The target is a bacterial Nudix hydrolase domain-containing protein.

Target sequence: MRIPEDLYASIRQAIPIICVDLVIENSDGHFLLVKRTNHPLKAEWWVPGGRLLHSETVMSGAIRKGKEELGIELENLTFMGFFEETFEVDCRGADIPYHTISLVYRSRVVDSDHIRLDEQSSDFIWATALPEKFIIKKGEEFQ

Starting sequence of the 69-residue minibinder: SLNYPLQYAQNVKDKLSKRRGELSDEEIVEEAEEELRGFAKRNELSEEQLQEMRESFDEGFEEYKRRHQ

Backbone model:
Amino acid sequence: MRIPEDLYASIRQAIPIICVDLVIENSDGHFLLVKRTNHPLKAEWWVPGGRLLHSETVMSGAIRKGKEELGIELENLTFMGFFEETFEVDCRGADIPYHTISLVYRSRVVDSDHIRLDEQSSDFIWATALPEKFIIKKGEEFQ
Amino acid sequence: SLNYPLQYAQNVKDKLSKRRGELSDEEIVEEAEEELRGFAKRNELSEEQLQEMRESFDEGFEEYKRRHQ
Repeated sequence: MRIPEDLYASIRQAIPIICVDLVIENSDGHFLLVKRTNHPLKAEWWVPGGRLLHSETVMSGAIRKGKEELGIELENLTFMGFFEETFEVDCRGADIPYHTISLVYRSRVVDSDHIRLDEQSSDFIWATALPEKFIIKKGEEFQ
Repeated sequence: SLNYPLQYAQNVKDKLSKRRGELSDEEIVEEAEEELRGFAKRNELSEEQLQEMRESFDEGFEEYKRRHQ
């Protein structure tokens, strides 16, 4: 379900945005990172993912993001925990805090899979580690 | 902290080293140059950064060749 940009801007000023983030590993144990084209983290290397749509399950959101953003069919998804962050700019460059809570799913892909990026990402890389600021929280760490 | 350009250069080295024999060492170096220049252009890297990527590739490929003599 798509929301007009003006409405979305108002919504993210008022409440945290629920997202799904993907930790995708290849057979070498490297992680897929994409170079973002929009705020937050514009031009930075980060995990693929994005906001969950209204009336969409978290699992279907994860699968949809894999297909839309990366052109791949994700399988054997496992929940890793959540990532919570605030950013000083939104995806349109406005100086407004952007608060997200992302549900993090892991998937392993075969090296022969073809990555086909959509407009949300300008490039990708298989990195030896996840970004240091991507800190996943689990059960007992959550208060 | 990760240096993604150097990591990309190592990824290119790993990929092309596996094609040794199918490609000559000269062909591998030329193909690597094309891939590194492409990455640098897409990501607006400086000439200094591109040169660091070349050196990273060369070091890795020379090490691979030493192991597989």

All structures and effects on binding described here are computed predictions, not laboratory measurements.

The first variant changes R to K at position 42, in helix 2 of the binder, where the arginine forms a salt bridge with target D123. Its predicted affinity for the target falls sharply from that of the starting design, which remains the template for further substitutions. The model cannot place the variant on the target reliably. Lysine keeps the positive charge, so the pairing probably also depends on arginine's longer reach or its flat, hydrogen-bonding guanidinium group.

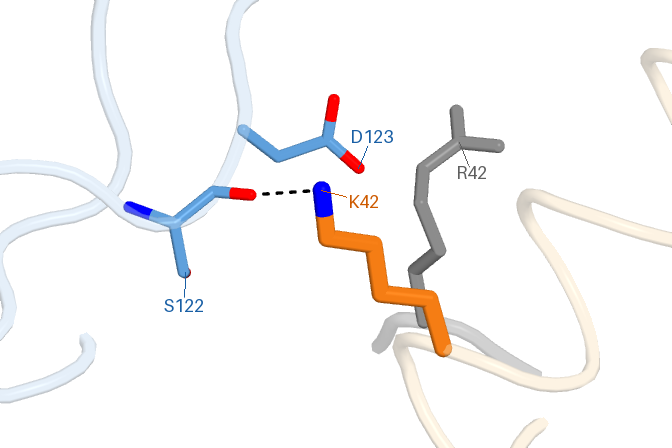
R to K at position 42, with the old side chain in gray, the new one in orange, and target S122 and D123 in blue. Only one of the repeated predictions is pictured each time, with dashes for its possible hydrogen bonds; the text counts only contacts that most of the models share.

The next variant combines Y to D at position 4 with F to H at position 39. Binder Y4, in helix 1, lies against target L33, W45, I125 and A127, and binder F39, in helix 2, also meets W45. The variant's affinity is estimated to be far lower than the template's, and no dependable bound arrangement emerges. Polar groups likely suit this hydrophobic patch poorly, though the two effects cannot be separated.

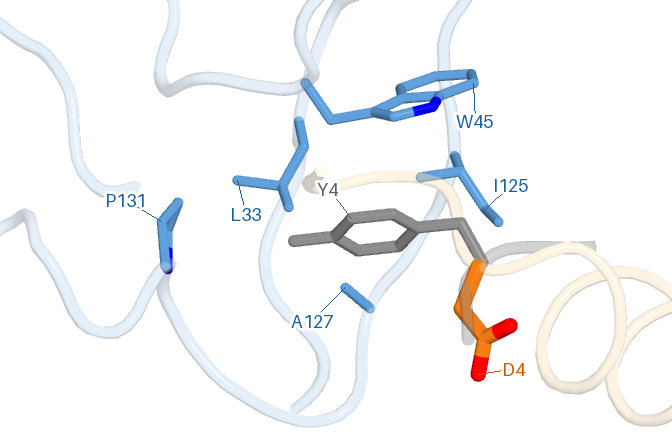
Y to D at position 4, overlaid on the template's pose, with target L33, W45, I125 and A127.

Q to R at position 7 replaces a helix 1 glutamine that rests against target A127 and T128 and hydrogen-bonds to both the backbone and side chain of T128. In the modelled complex, this is a strongly affinity-reducing change, and the binder's placement becomes uncertain. Glutamine can both donate and accept hydrogen bonds, whereas the arginine side chain is longer and only donates, which may make it a poor partner for this target loop.

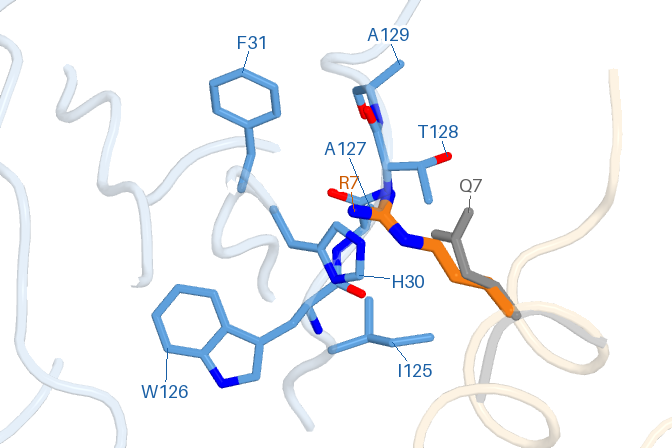
Q to R at position 7, overlaid on the template's pose, near target W126, A127 and T128.

Y to G at position 4 removes the binder side chain that covers target L33, W45, I125 and A127. According to the structural model, this greatly decreases binding, leaving no well-defined complex. Glycine offers the hydrophobic patch almost nothing, and its flexibility may also loosen the start of helix 1.

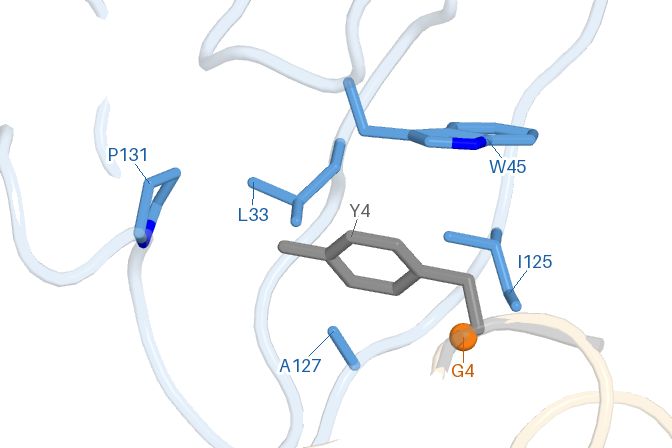
Y to G at position 4, overlaid on the template's pose, with target L33, W45, I125 and A127.

Q to R at position 10 alters a helix 1 residue that has no consistent contact with the target. What it produces is tighter predicted binding, and the variant becomes the template. The arginine makes no lasting contact either, although binder R42 now lies closely against its salt-bridge partner, target D123. The contacts at position 10 do not explain the gain.

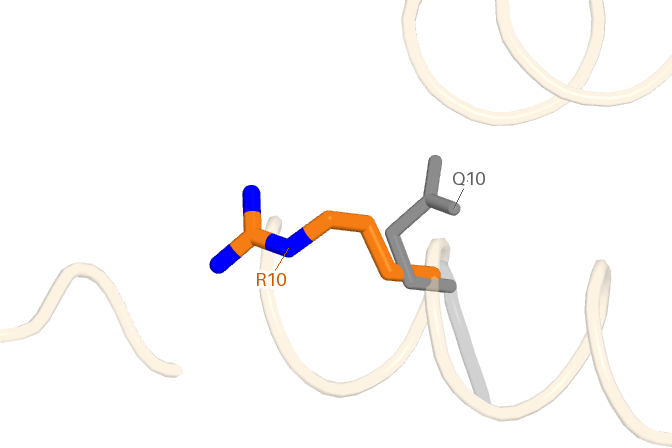
Q to R at position 10, with no target residue near enough to be drawn.

On the template carrying R10, Y to E at position 4 replaces the ring that sits against target L33, W45 and I125. Computed affinity drops steeply, and the model finds no convincing way to dock the variant. Burying a carboxylate among nonpolar side chains is costly, so this result, together with the glycine variant, suggests that the position needs a hydrophobic group.

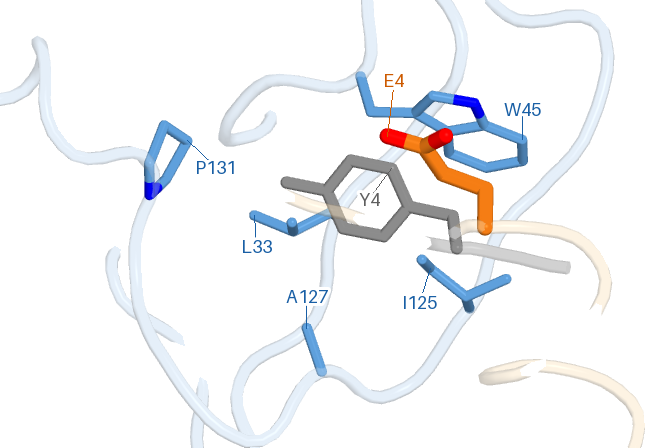
Y to E at position 4, with target L33, W45, I125 and A127.

K to F at position 18 exchanges a helix 1 lysine that only grazes target D28. The variant's affinity is estimated to be much lower than the template's, with no trustworthy bound structure. So faint a contact hardly accounts for the size of the loss. A positive charge near D28 may be useful, or phenylalanine may disturb the binder's own fold.

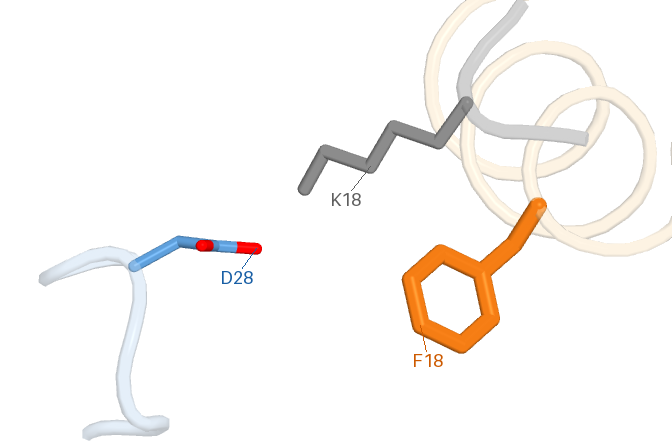
K to F at position 18, with target D28.

Another variant pairs L to I at position 2 with Q to M at position 7. In the template, binder L2, in the loop before helix 1, brushes target A127, T128 and A129, while binder Q7 leans on target I125. For the modelled complex, the pair is an affinity-reducing change and is not kept. I2 contacts target A129, M7 spreads over target I125, A127 and T128, and close packing against target D123 passes from binder R42 to F39. Extra nonpolar contact here is apparently not enough, but neither substitution can be blamed alone.

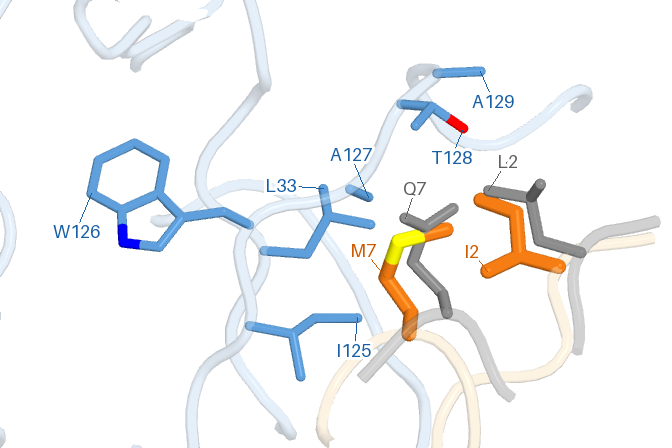
L to I at position 2 and Q to M at position 7, with target I125, A127, T128 and A129.

F to Y at position 39 and R to Q at position 42 come together in helix 2. Binder F39 touches target W45, and binder R42 holds the salt bridge to target D123. According to the model, the pair decreases binding severely, and the complex is no longer clearly defined. Glutamine cannot form the salt bridge and tyrosine brings a hydroxyl to a hydrophobic contact, so either or both could be responsible.

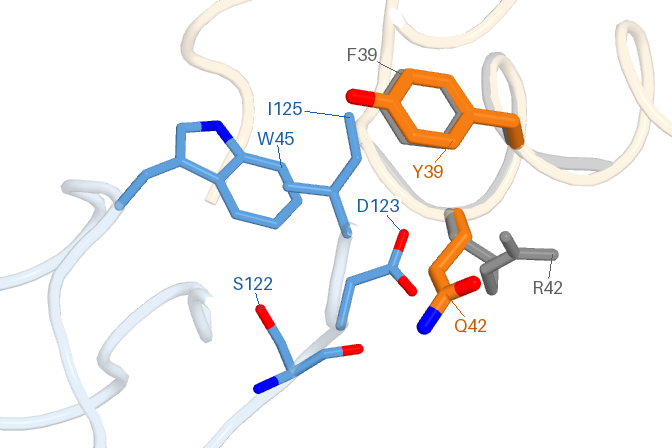
F to Y at position 39 and R to Q at position 42, overlaid on the template's pose, with target W45, D123 and I125.

L to R at position 2 puts a charge in place of the leucine that lightly touches target A127, T128 and A129. The predicted result is essentially unaltered binding, so the template keeps L2. The arginine forms a salt bridge with target E132. An ion pair between loops may return little once the costs of shedding water and ordering a long side chain are paid.

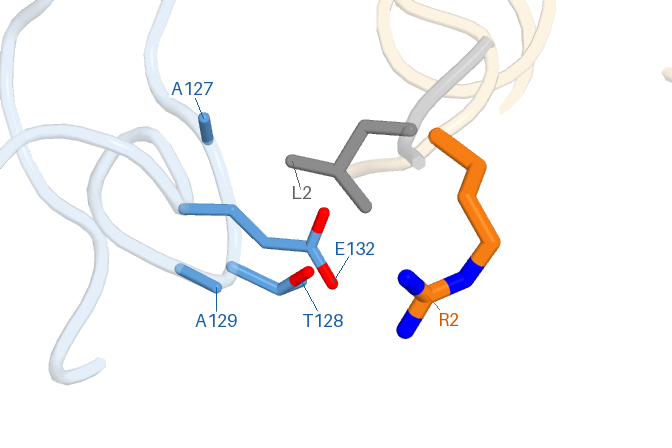
L to R at position 2, with target A127, T128, A129 and E132.

L to W at position 2 swaps the same leucine, with its glancing contacts to target A127 through A129, for a large aromatic residue. Predicted affinity decreases greatly, and the template stands. The tryptophan finds no stable contact, binder Q7 shifts from target I125 to A127, and binder F39 replaces R42 in packing against target D123. The ring may be too bulky to settle here, nudging the rest of the interface.

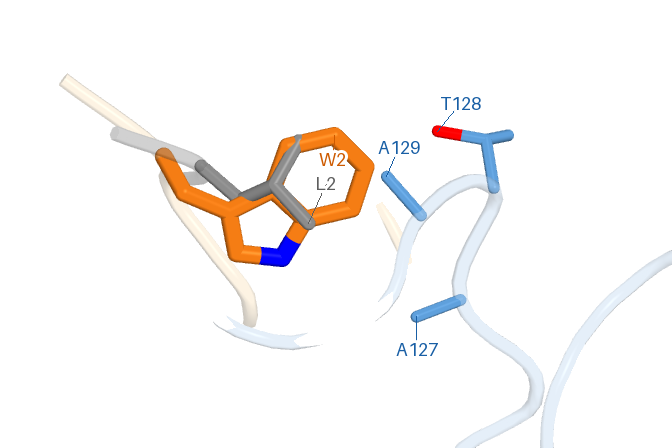
L to W at position 2, with target A127, T128 and A129.

Y to V at position 4 puts a small, branched side chain where tyrosine meets target L33, W45 and I125. This variant's affinity is estimated to be higher than the template's, and V4 is carried forward with R10. Valine keeps the contacts with W45 and I125 but gives up L33. Binder L2 and Q7 now both rest on target A127, and Q7 regains its hydrogen bond to the target T128 backbone. Unlike glycine or the acidic residues, valine preserves hydrophobic contact, and its smaller size may let its neighbours sit closer to the target.

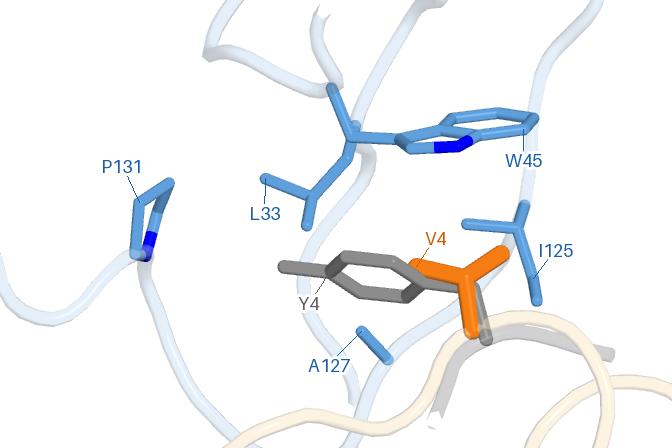
Y to V at position 4, with target L33, W45, I125 and A127.

Y to R at position 8 replaces a helix 1 tyrosine that lies over target I125. In the computed complex, this is a heavily affinity-reducing change, so Y8 stays. The arginine still touches I125 and adds a hydrogen bond to the target F124 backbone. Binder R10 gains hydrogen bonds to target H30 and the W126 backbone, binder N11 settles against W126, and binder Q7 leaves I125. The added polar contacts seemingly cannot make up for losing an aromatic ring over a hydrophobic residue.

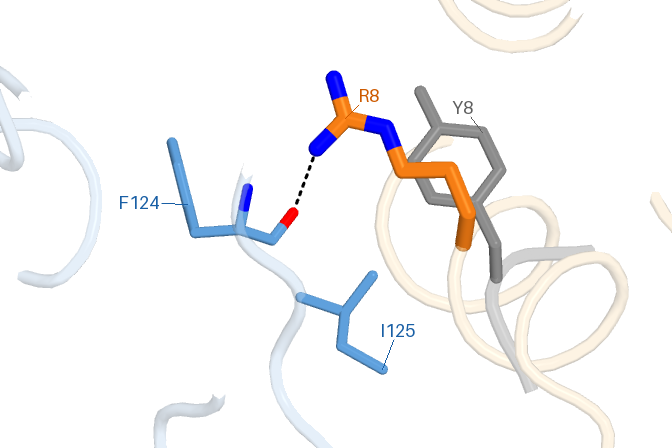
Y to R at position 8, with target F124 and I125.

R to I at position 42 puts a branched, nonpolar residue in place of the binder's salt-bridge partner for target D123. According to the structural model, binding decreases drastically, and the variant has no reliable position on the target. Isoleucine cannot pair with a carboxylate. Taken with the lysine variant, this suggests that both the charge and the shape of arginine matter.

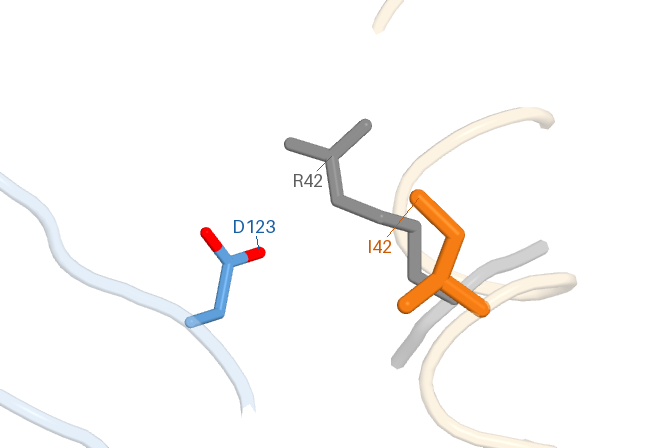
R to I at position 42, with target D123.

Q to E at position 7 is combined with R to E at position 37. Binder Q7 contacts target I125 and A127 and hydrogen-bonds to target T128, while binder R37, in helix 2, has no regular partner on the target. What the pair produces is tighter predicted binding, and both substitutions enter the template. E7 sits against A127 and T128 and hydrogen-bonds to the T128 backbone and side chain, whereas E37 makes no persistent contact. Binder R10 gains a hydrogen bond to the target W126 backbone, binder N11 nestles against W126, and binder D14 comes near the like-charged target D28. Glutamate may be a better hydrogen-bond acceptor for T128, but E37 could act through the binder's fold or overall charge, so the credit cannot be assigned.

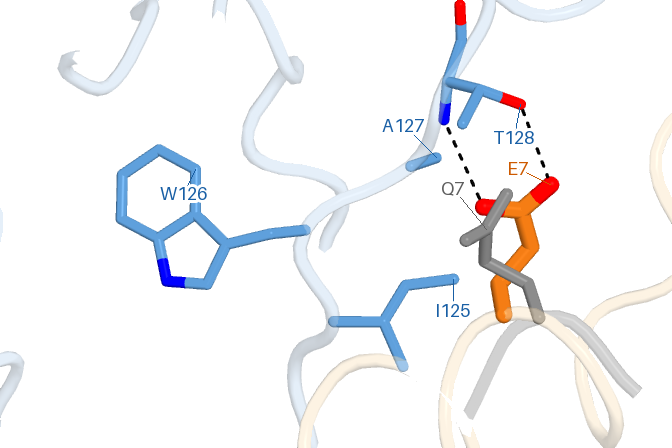
Q to E at position 7, with target I125, W126, A127 and T128.

N to M at position 11 replaces a helix 1 asparagine that touches target W126 and hydrogen-bonds to its backbone. The variant's modelled affinity decreases, and N11 is retained. Methionine lies along target I125 and W126 without the hydrogen bond. Elsewhere, binder R10 meets target T128, and target D28 gains a salt bridge with binder K18 while losing its close approach to binder D14. These changes look helpful, so the lost backbone hydrogen bond probably outweighs them.

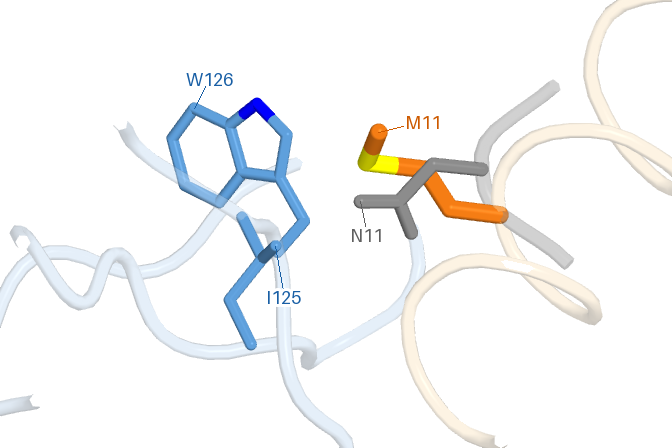
N to M at position 11, with target I125 and W126.

N to F at position 43 changes a helix 2 asparagine that hydrogen-bonds to target K35 and D123. Affinity is estimated to be far below the template's, and the model cannot settle on a bound arrangement. Phenylalanine can make neither hydrogen bond, and its bulk likely fits poorly beside these charged residues.

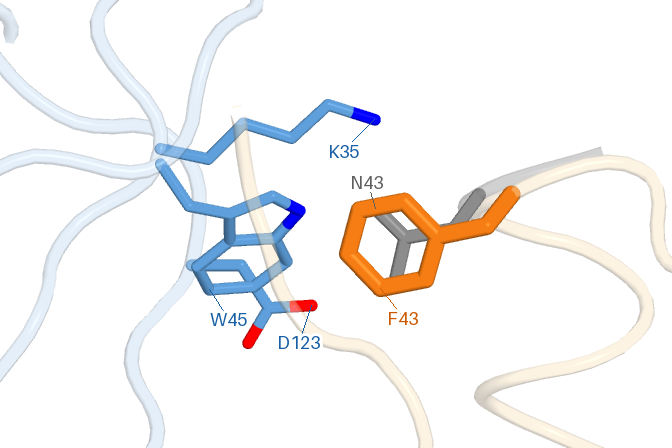
N to F at position 43, overlaid on the template's pose, with target K35, W45 and D123.

The best design overall carries Y to V at position 4, Q to E at position 7, Q to R at position 10 and R to E at position 37. It is predicted to bind far better than the starting design, and its interface is modelled with confidence.

Final sequence: SLNVPLEYARNVKDKLSKRRGELSDEEIVEEAEEELEGFAKRNELSEEQLQEMRESFDEGFEEYKRRHQ

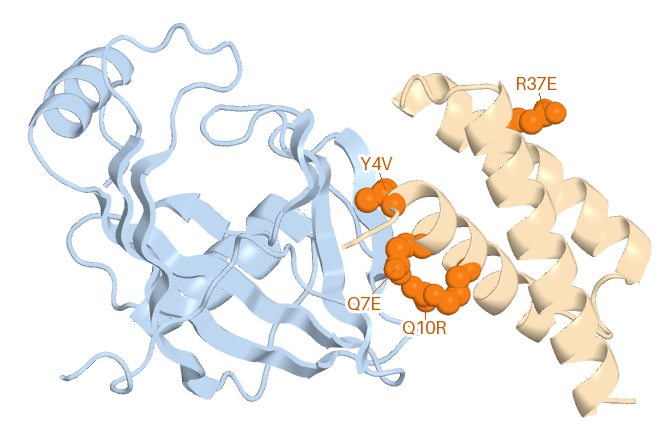
The whole final complex, with the target in pale blue, the binder in pale orange, and the side chains that differ from the start as orange spheres.

The predictions favor a binder that covers the hydrophobic strand residues W45 and I125 of the target and makes well-matched polar contacts around them. Binder V4, Y8 and F39 supply the cover. Position 4 does best with a compact hydrophobic side chain, and position 8 prefers its aromatic ring to arginine. The case for phenylalanine at 39 is less direct, since it is only changed alongside other residues.

On helix 2, the predictions favor arginine at 42 for the salt bridge to target D123, and a small amide at 43 for target K35 and D123. On helix 1, they favor glutamate or glutamine at 7 to hydrogen-bond with target T128, asparagine at 11 for the target W126 backbone, and arginine at 10, which in the final design hydrogen-bonds to that backbone and to target H30. Position 2 accepts leucine or arginine about equally.

The substitutions to avoid, by these predictions, are glycine or an acid at 4, arginine at 7 or 8, methionine at 11, large aromatics at 2, 18 or 43, and replacement of R42, even by lysine. Added contacts alone are a poor guide, since several variants gain a salt bridge or hydrogen bond with no improvement in predicted binding.